# Antibody Fv substitutions against an HxlR-type protein

The target is the HTH hxlR-type domain-containing protein from Acinetobacter.

Target sequence: MSKNYQKLEDVIGCKWSVSVLLAVATGINRPGMLEKHIDGISTKVLSERLRKLTVYGLLDKHSFAEIPPRTEYTLTLLGKKLISIIQQIHELDANSTDIH

Starting Fv (heavy chain H: and light chain L:, each numbered sequentially): VH: QVQLVQSGGEVKKPGASVKVSCKASGYNMRNYGISWVRQAPGQGLEWMGWIDSSKGKTNYEQKFQGRVTMTTDTSTGTAYMELRSLTSDDTAVYYCARQNAGWIYGFLFSYMDVWGQGTTVTVSS VL: DIQLTQSPDSLAVSLGERATINCKSSQSFLSKKSIFLAMAWYQQKPGQPPKLLIYWIALQYSGVPDRFSGSGSGTDFTLTISSLQAEDVAVYYCQQTAQEPQTFGGGTKVDIK

Predicted complex (target, then binder):
Amino acid sequence: MSKNYQKLEDVIGCKWSVSVLLAVATGINRPGMLEKHIDGISTKVLSERLRKLTVYGLLDKHSFAEIPPRTEYTLTLLGKKLISIIQQIHELDANSTDIH
Amino acid sequence: QVQLVQSGGEVKKPGASVKVSCKASGYNMRNYGISWVRQAPGQGLEWMGWIDSSKGKTNYEQKFQGRVTMTTDTSTGTAYMELRSLTSDDTAVYYCARQNAGWIYGFLFSYMDVWGQGTTVTVSS
Amino acid sequence: DIQLTQSPDSLAVSLGERATINCKSSQSFLSKKSIFLAMAWYQQKPGQPPKLLIYWIALQYSGVPDRFSGSGSGTDFTLTISSLQAEDVAVYYCQQTAQEPQTFGGGTKVDIK
Repeated sequence: MSKNYQKLEDVIGCKWSVSVLLAVATGINRPGMLEKHIDGISTKVLSERLRKLTVYGLLDKHSFAEIPPRTEYTLTLLGKKLISIIQQIHELDANSTDIH
Repeated sequence: QVQLVQSGGEVKKPGASVKVSCKASGYNMRNYGISWVRQAPGQGLEWMGWIDSSKGKTNYEQKFQGRVTMTTDTSTGTAYMELRSLTSDDTAVYYCARQNAGWIYGFLFSYMDVWGQGTTVTVSS
Repeated sequence: DIQLTQSPDSLAVSLGERATINCKSSQSFLSKKSIFLAMAWYQQKPGQPPKLLIYWIALQYSGVPDRFSGSGSGTDFTLTISSLQAEDVAVYYCQQTAQEPQTFGGGTKVDIK
């Protein structure tokens, strides 16, 4: 099994990773704002997820050397594609309930 | 394969009513809403209202409140929009559109992904 | 009610150049408890129904060419066509569904210069 599939599995299987990706997709791109808008996420979990998603190539991190320092995140092309897949999984789930 | 097919164009007199049908196929109608949007000649898009196909709950734009009725028949997969007390200002193309709306990981979403071909309603004396 | 103001009303762009369409909302989509994936963009050619291009603010719908992209947050949203093609001549509408009544922008007509 490829390492890339394991990374995608880690993201899709993690509520907080998906929540962070969706929030960044809506243009909420700073850690403080992400923490405020993702209900129930802790600072520690958010920091861990932002780091992992960046390492996985789903987010780009941009650091600004101003006072106080500012960090922003944006989706990569791969990040946008994964969100599109997550939306399709959501549609599949909604339709499969009616099949049963 | 998902498609919405609307009834044919109609010519009406002022004061009459029109009922436009929208046949949905290729998906489970109960999992989606149907919005109705109209477009007067040379004008932009105007949202009229929507219906939740599963519960029949409607929400109408205030301009149409009291003049419009939106219904669905889930056994036939057909949505209907009836507009009453027509005036010449109601001359337009009327579209139905499947509204994909829901909740995912704390995020509310909505968009109209599949549109019918449009039904031209002409109101003239 | 949320009003959407599109600018410009019409736009002429040389073939292969970038076209930028703005949509400004009268109210922010960043609510206190919920984040809304409620901005969409539609393309409409004469005699045709609208077609969905962009949903969830920035995601391309199935079959939409990569040259179409959406961005924005809060009150300011943008549709960008990175390299205008002849088939992109159309009217473009933004739409919000964060609050009922759902509303559309007034449209932006895109032509080739």

Nothing here is measured; every structure and outcome is a prediction.

## Trial 1

With H:Y32W/H:F109Y in place, the binder is predicted to match the starting design. H:Tyr32 only grazes target Glu91 and Asn95, whereas tryptophan packs against both and hydrogen-bonds to Asn95. H:Tyr109 keeps the phenylalanine's contact with target His90 and adds a hydrogen bond. The extra contacts bring no net benefit, so the start remains the working design.

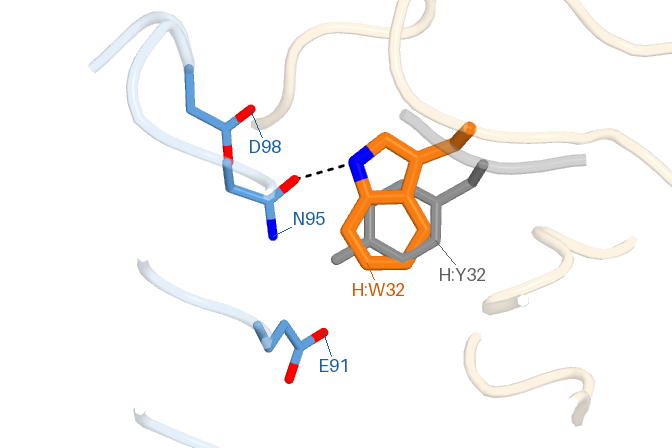
H:Y32W beside target Glu91, Asn95 and Asp98, with the old side chain gray, the new one orange and target residues blue. The close-ups each come from a single predicted structure, whose polar contacts are dashed; the description keeps to bonds found in a majority of the models.

## Trial 2

Binding-wise, the H:N28R/L:I57V/L:A58S variant is predicted to be improved. In CDR-L2, L:Ala58 hardly reaches target Ala25, but serine hydrogen-bonds to its backbone. L:Val57 rests on target Thr26 as isoleucine did, and H:Arg28, like asparagine, just brushes target Asn95 and Asp98. The new bond is a plausible cause, though it is not tested alone. All three substitutions enter the working design.

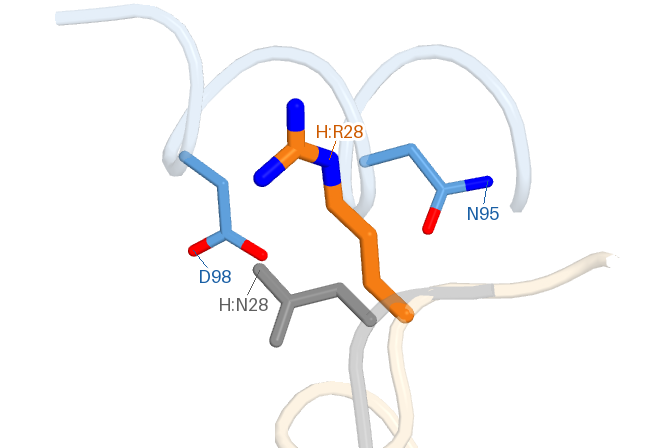
H:N28R beside target Asn95 and Asp98.

## Trial 3

Modeling suggests that H:F107M/H:F109G greatly loosens binding relative to the working design. In CDR-H3, H:Phe107 covers target Ser19, Leu22 and Ala23, while H:Phe109 meets His90. The variant cannot be placed reliably, so its contacts are unknown. Trading two rings for a flexible chain and a glycine may remove both packing surface and loop support.

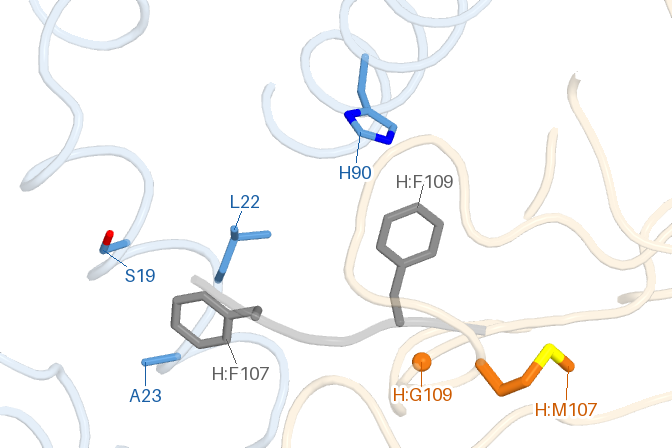
H:F107M/H:F109G overlaid on the working design's pose, with target Ser19, Leu22, Ala23 and His90.

## Trial 4

Owing to L:S31M/L:L59F, the modeled complex weakens. L:Leu59 lies against target Lys80 and Ile83; phenylalanine keeps Ile83 but exchanges Lys80 for Ala25. L:Met31 finds no stable partner, where serine skimmed target His37. Some contacts form elsewhere, but H:Ile104 leaves target His90, hinting at an unhelpful shift in fit.

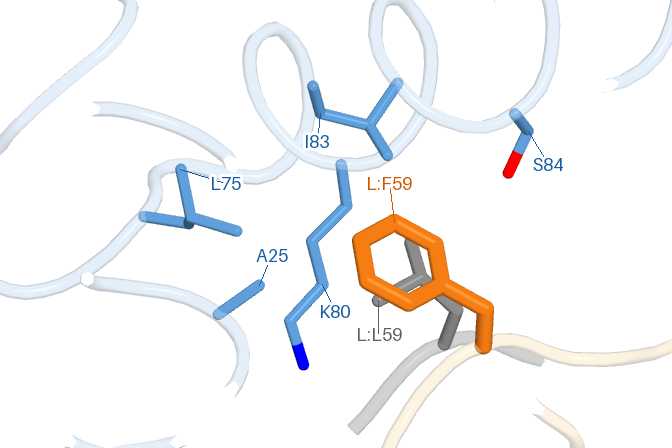
L:L59F among target Ala25, Lys80 and Ile83.

## Trial 5

Adding H:N31S/H:Y105L should make predicted binding about the same. H:Asn31 hydrogen-bonds to target Asn95, while serine bonds to the Ala94 backbone instead. H:Leu105 retains the tyrosine's packing against target Lys15 and Val18 but misses Leu22. The substitutions may each be neutral or may cancel, and neither is kept.

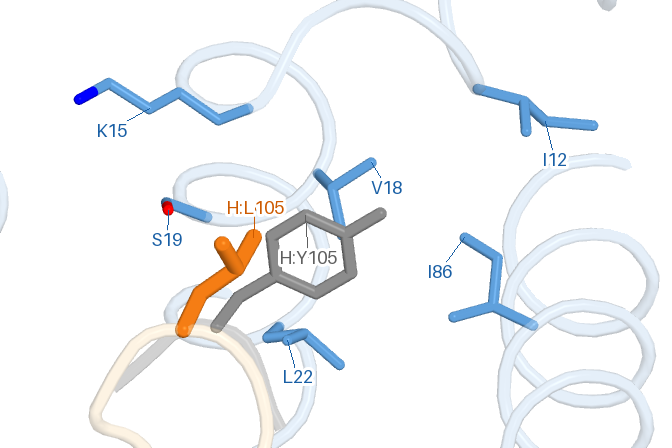
H:Y105L near target Lys15, Val18 and Leu22.

## Trial 6

With H:Y105E/L:I35L in place, the binder is expected to underperform the working design. H:Glu105 hydrogen-bonds to target Ser19 but loses the tyrosine's contact with Lys15, despite their opposite charges. L:Ile35 spans target Thr26, Ile28 and His37, whereas leucine reaches only His37. Reduced packing at either site could be responsible.

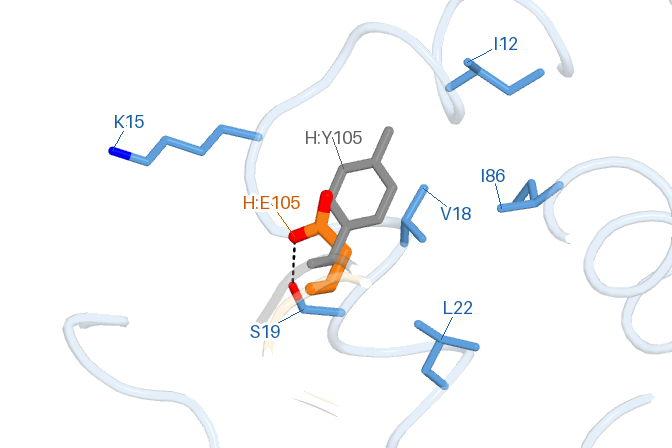
H:Y105E near target Lys15, Val18, Ser19 and Leu22.

## Trial 7

For the H:Y105W/L:Y55D variant, computed binding is impaired. H:Trp105 holds target Lys15 and Val18 but gives up Leu22. In the framework, L:Asp55 hydrogen-bonds to target Gln87, which tyrosine only brushed, while H:Tyr111 loses its own bond to Gln87. A new salt bridge from H:Arg28 to target Asp98 apparently cannot compensate.

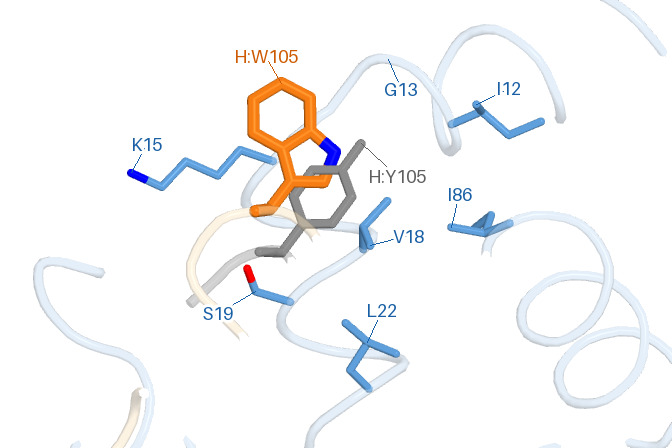
H:Y105W near target Lys15, Val18 and Leu22.

## Trial 8

The modeled complex suggests that H:I104M/H:Y105E loosens binding. H:Met104 extends the isoleucine's contacts with target Leu22 and His90 to Ile86 and Gln87. H:Glu105 stays on target Lys15 and Val18 but loses Leu22. Placing a carboxylate on this partly hydrophobic patch may be costly, although the methionine could also contribute.

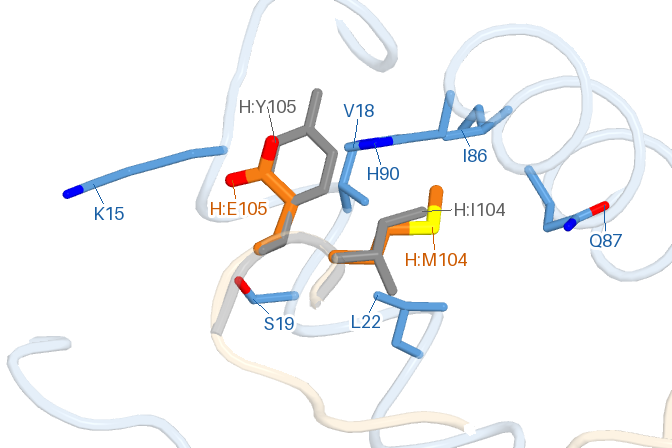
H:I104M/H:Y105E with target Lys15, Val18, Leu22, Gln87 and His90.

## Trial 9

Owing to H:N31L/L:V57L, the complex is predicted to weaken. H:Leu31 replaces the asparagine's hydrogen bond to target Asn95 with simple packing, and L:Leu57 meets target Thr26 as valine does. A bulky nonpolar group may suit the Asn95 amide poorly, but the two effects are not separated.

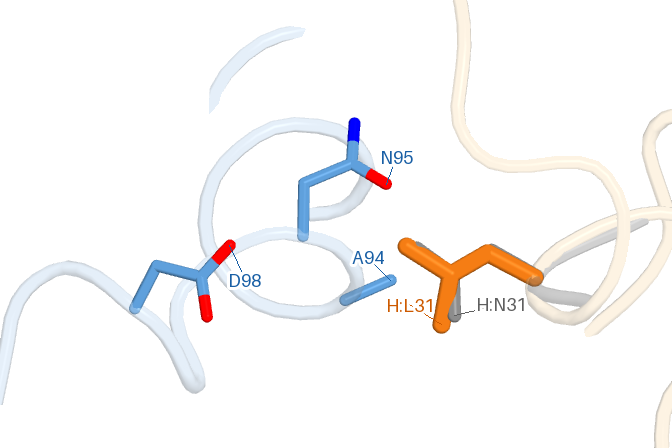
H:N31L beside target Ala94, Asn95 and Asp98.

## Trial 10

Adding H:F107L/L:I35E is expected to make binding much weaker. H:Phe107 ordinarily covers target Ser19, Leu22 and Ala23, and L:Ile35 sits against Thr26, Ile28 and His37. No dependable arrangement emerges for the variant. Losing the ring, bringing a charge toward target Ile28, or both may be to blame.

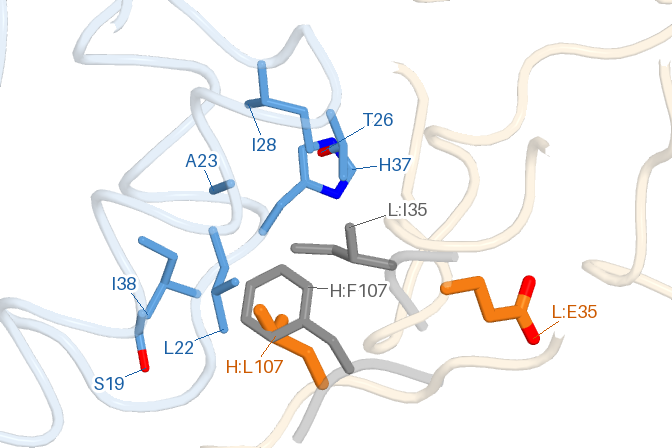
H:F107L/L:I35E with target Ser19, Leu22, Ala23, Thr26, Ile28 and His37.

## Trial 11

With H:Y105F/L:S31L in place, the modeled binder appears to fall behind the working design. H:Phe105 preserves the tyrosine's packing against target Lys15, Val18 and Leu22, and H:Arg28 gains a salt bridge to Asp98. L:Leu31 loses only the serine's faint contact with target His37. These contacts do not explain the decline.

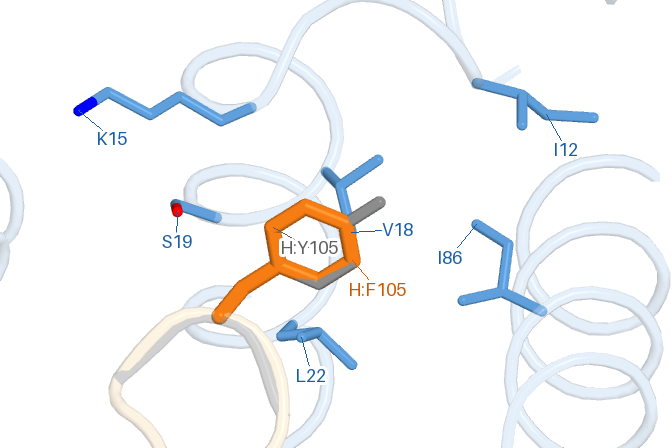
H:Y105F near target Lys15, Val18 and Leu22.

## Trial 12

Binding-wise, the H:N100F/H:G102L variant is predicted to be greatly improved. H:Phe100 gives up the asparagine's hydrogen bond to target Glu91 and lies across Gln87 and Glu91. H:Leu102 packs against target His90 and Glu91, where glycine had no lasting contact. Even polar helix residues offer carbon surface, and covering it probably helps.

Nearby, H:Asp113 no longer sits close to the like-charged target Glu91, which may relieve repulsion. H:Tyr105 gains target His90, and H:Phe109 moves from His90 to Leu22. Both substitutions join the working design, with their separate shares unknown.

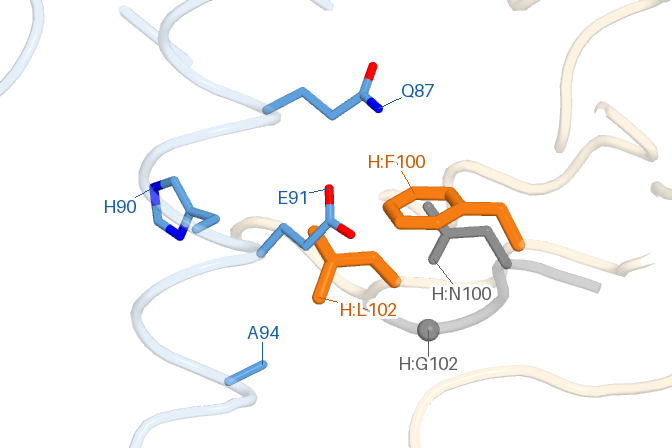
H:N100F/H:G102L with target Gln87, His90, Glu91 and Ala94.

## Trial 13

Modeling suggests that H:Y105M/L:L30V sharply loosens binding. In the working design, H:Tyr105 links target Lys15 and Val18 with His90, and L:Leu30 touches Ile28 and His37. The variant's placement is too uncertain to read. Smaller side chains may undermine both patches at once.

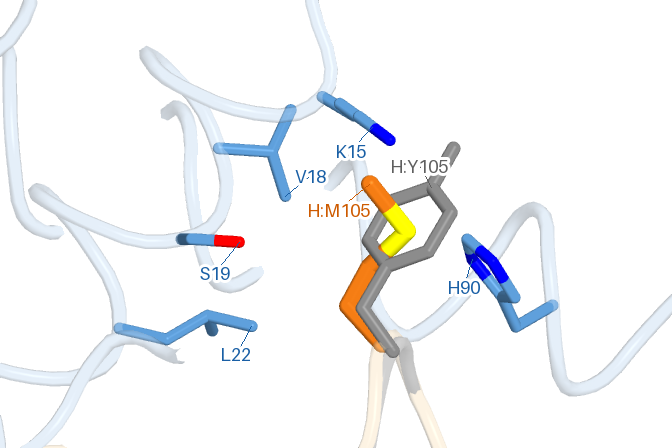
H:Y105M near target Lys15, Val18 and His90.

## Trial 14

Owing to H:N31S/H:F109I, the modeled complex strengthens. H:Asn31 rests against target Asn95, whereas serine only skims Ala94 and Asn95. H:Phe109 packs against target Leu22, Ile83 and Gln87, while isoleucine scarcely reaches Leu22 and Gln87. Lighter contact does not explain the gain, though less bulk might let CDR-H3 settle more easily. Both substitutions are carried forward.

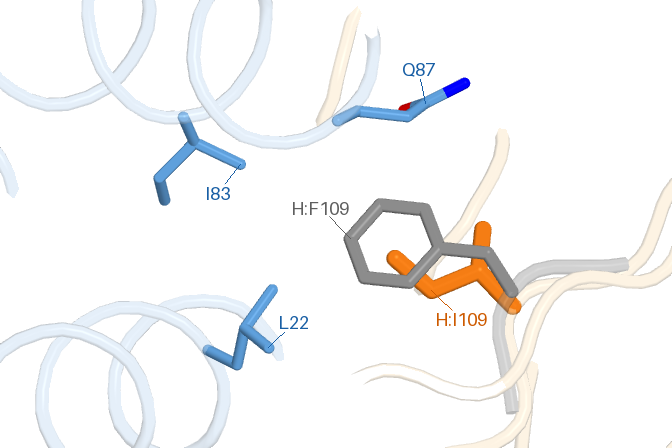
H:F109I beside target Leu22, Ile83 and Gln87.

## Trial 15

Adding H:Y105L/L:I35K should make predicted binding weaker. H:Leu105 keeps target Lys15 and Val18 but loses His90. L:Ile35 now has no stable target contact, and lysine merely grazes His37. H:Y105L was tolerated in trial 5, before the tyrosine packed against His90, so that contact may now matter; the lysine could also be at fault.

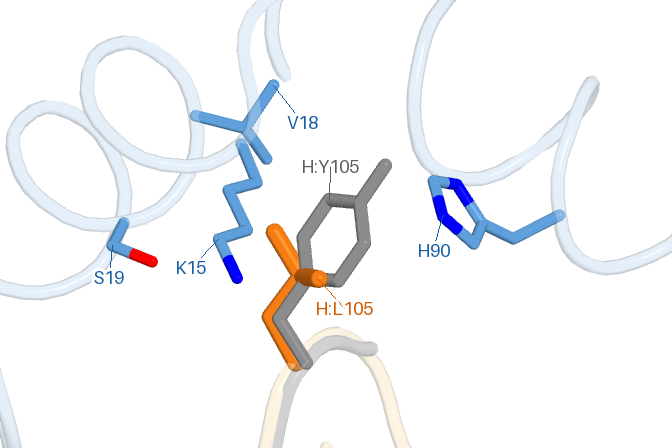
H:Y105L near target Lys15, Val18 and His90.

## Trial 16

With H:Y105L/L:F36G/L:L37N in place, the binder is predicted to underperform the working design. H:Leu105 again misses target His90, and L:Gly36 largely surrenders the phenylalanine's packing against Ile28. L:Asn37 forms hydrogen bonds with target Thr26, where leucine had no lasting contact. Elsewhere, H:Phe100 leaves target Gln87 and L:Trp56 loses its packing against Leu22. These losses seem to outweigh the new contacts around target Ala25 to Gly27.

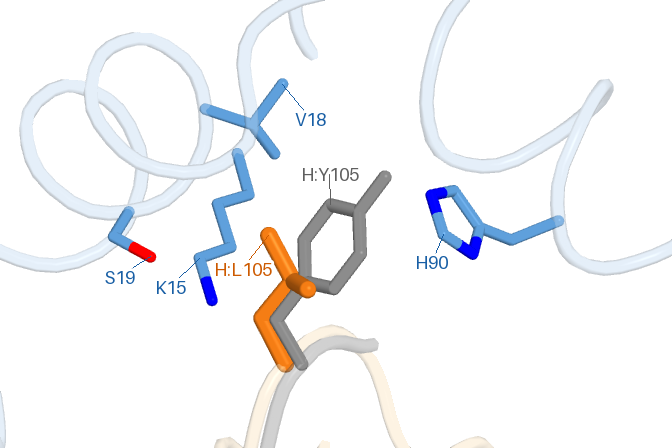
H:Y105L with target Lys15, Val18, Ser19 and His90.

## What the predictions favor

The best design comes from trial 14 and carries H:N28R/H:N31S/H:N100F/H:G102L/H:F109I/L:I57V/L:A58S. It is predicted to bind far better than the start, with a confidently modeled interface.

Final sequence: VH: QVQLVQSGGEVKKPGASVKVSCKASGYRMRSYGISWVRQAPGQGLEWMGWIDSSKGKTNYEQKFQGRVTMTTDTSTGTAYMELRSLTSDDTAVYYCARQFALWIYGFLISYMDVWGQGTTVTVSS VL: DIQLTQSPDSLAVSLGERATINCKSSQSFLSKKSIFLAMAWYQQKPGQPPKLLIYWVSLQYSGVPDRFSGSGSGTDFTLTISSLQAEDVAVYYCQQTAQEPQTFGGGTKVDIK

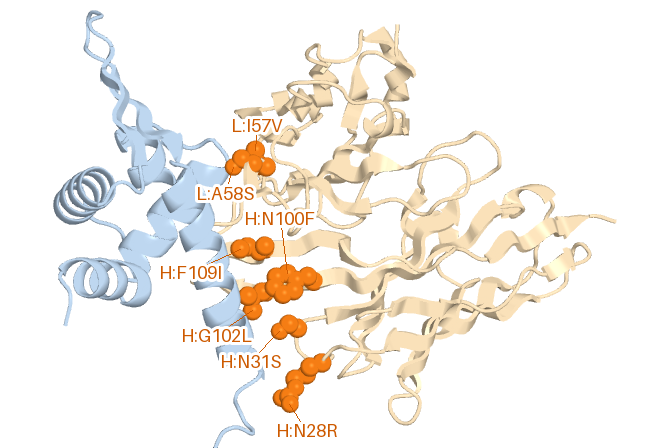
The final complex, with the target pale blue, the binder pale orange and side chains that differ from the start as orange spheres.

The predictions favor a CDR-H3 that covers the target's helices with aromatic and aliphatic side chains. H:Phe100 and H:Leu102, together the largest gain, cover target Gln87, His90 and Glu91. H:Ile104 spans target Leu22 and His90, H:Tyr105 reaches Lys15, Val18 and His90, and H:Phe107 lies over Ser19, Leu22 and Ala23. H:Ile109 shows that its position needs no ring in this setting.

On the light chain, they favor hydrophobic packing by L:Phe36 against target Ile28, L:Trp56 against Leu22 and Thr26, L:Val57 against Thr26, and L:Leu59 against Lys80 and Ile83. Polar partners complete the interface: L:Ser58 for the target's Ala25 backbone, L:Tyr55 and H:Tyr111 for Gln87, H:Tyr32 for Glu91, H:Arg30 for Thr97 and H:Arg28 for Asp98.

They disfavor variants that remove the H:Phe107 ring, replace L:Ile35 or put a larger hydrophobic residue in place of L:Ser31, and no variant replacing H:Tyr105 comes out ahead. Because every trial combines substitutions, these preferences for individual positions remain inferences.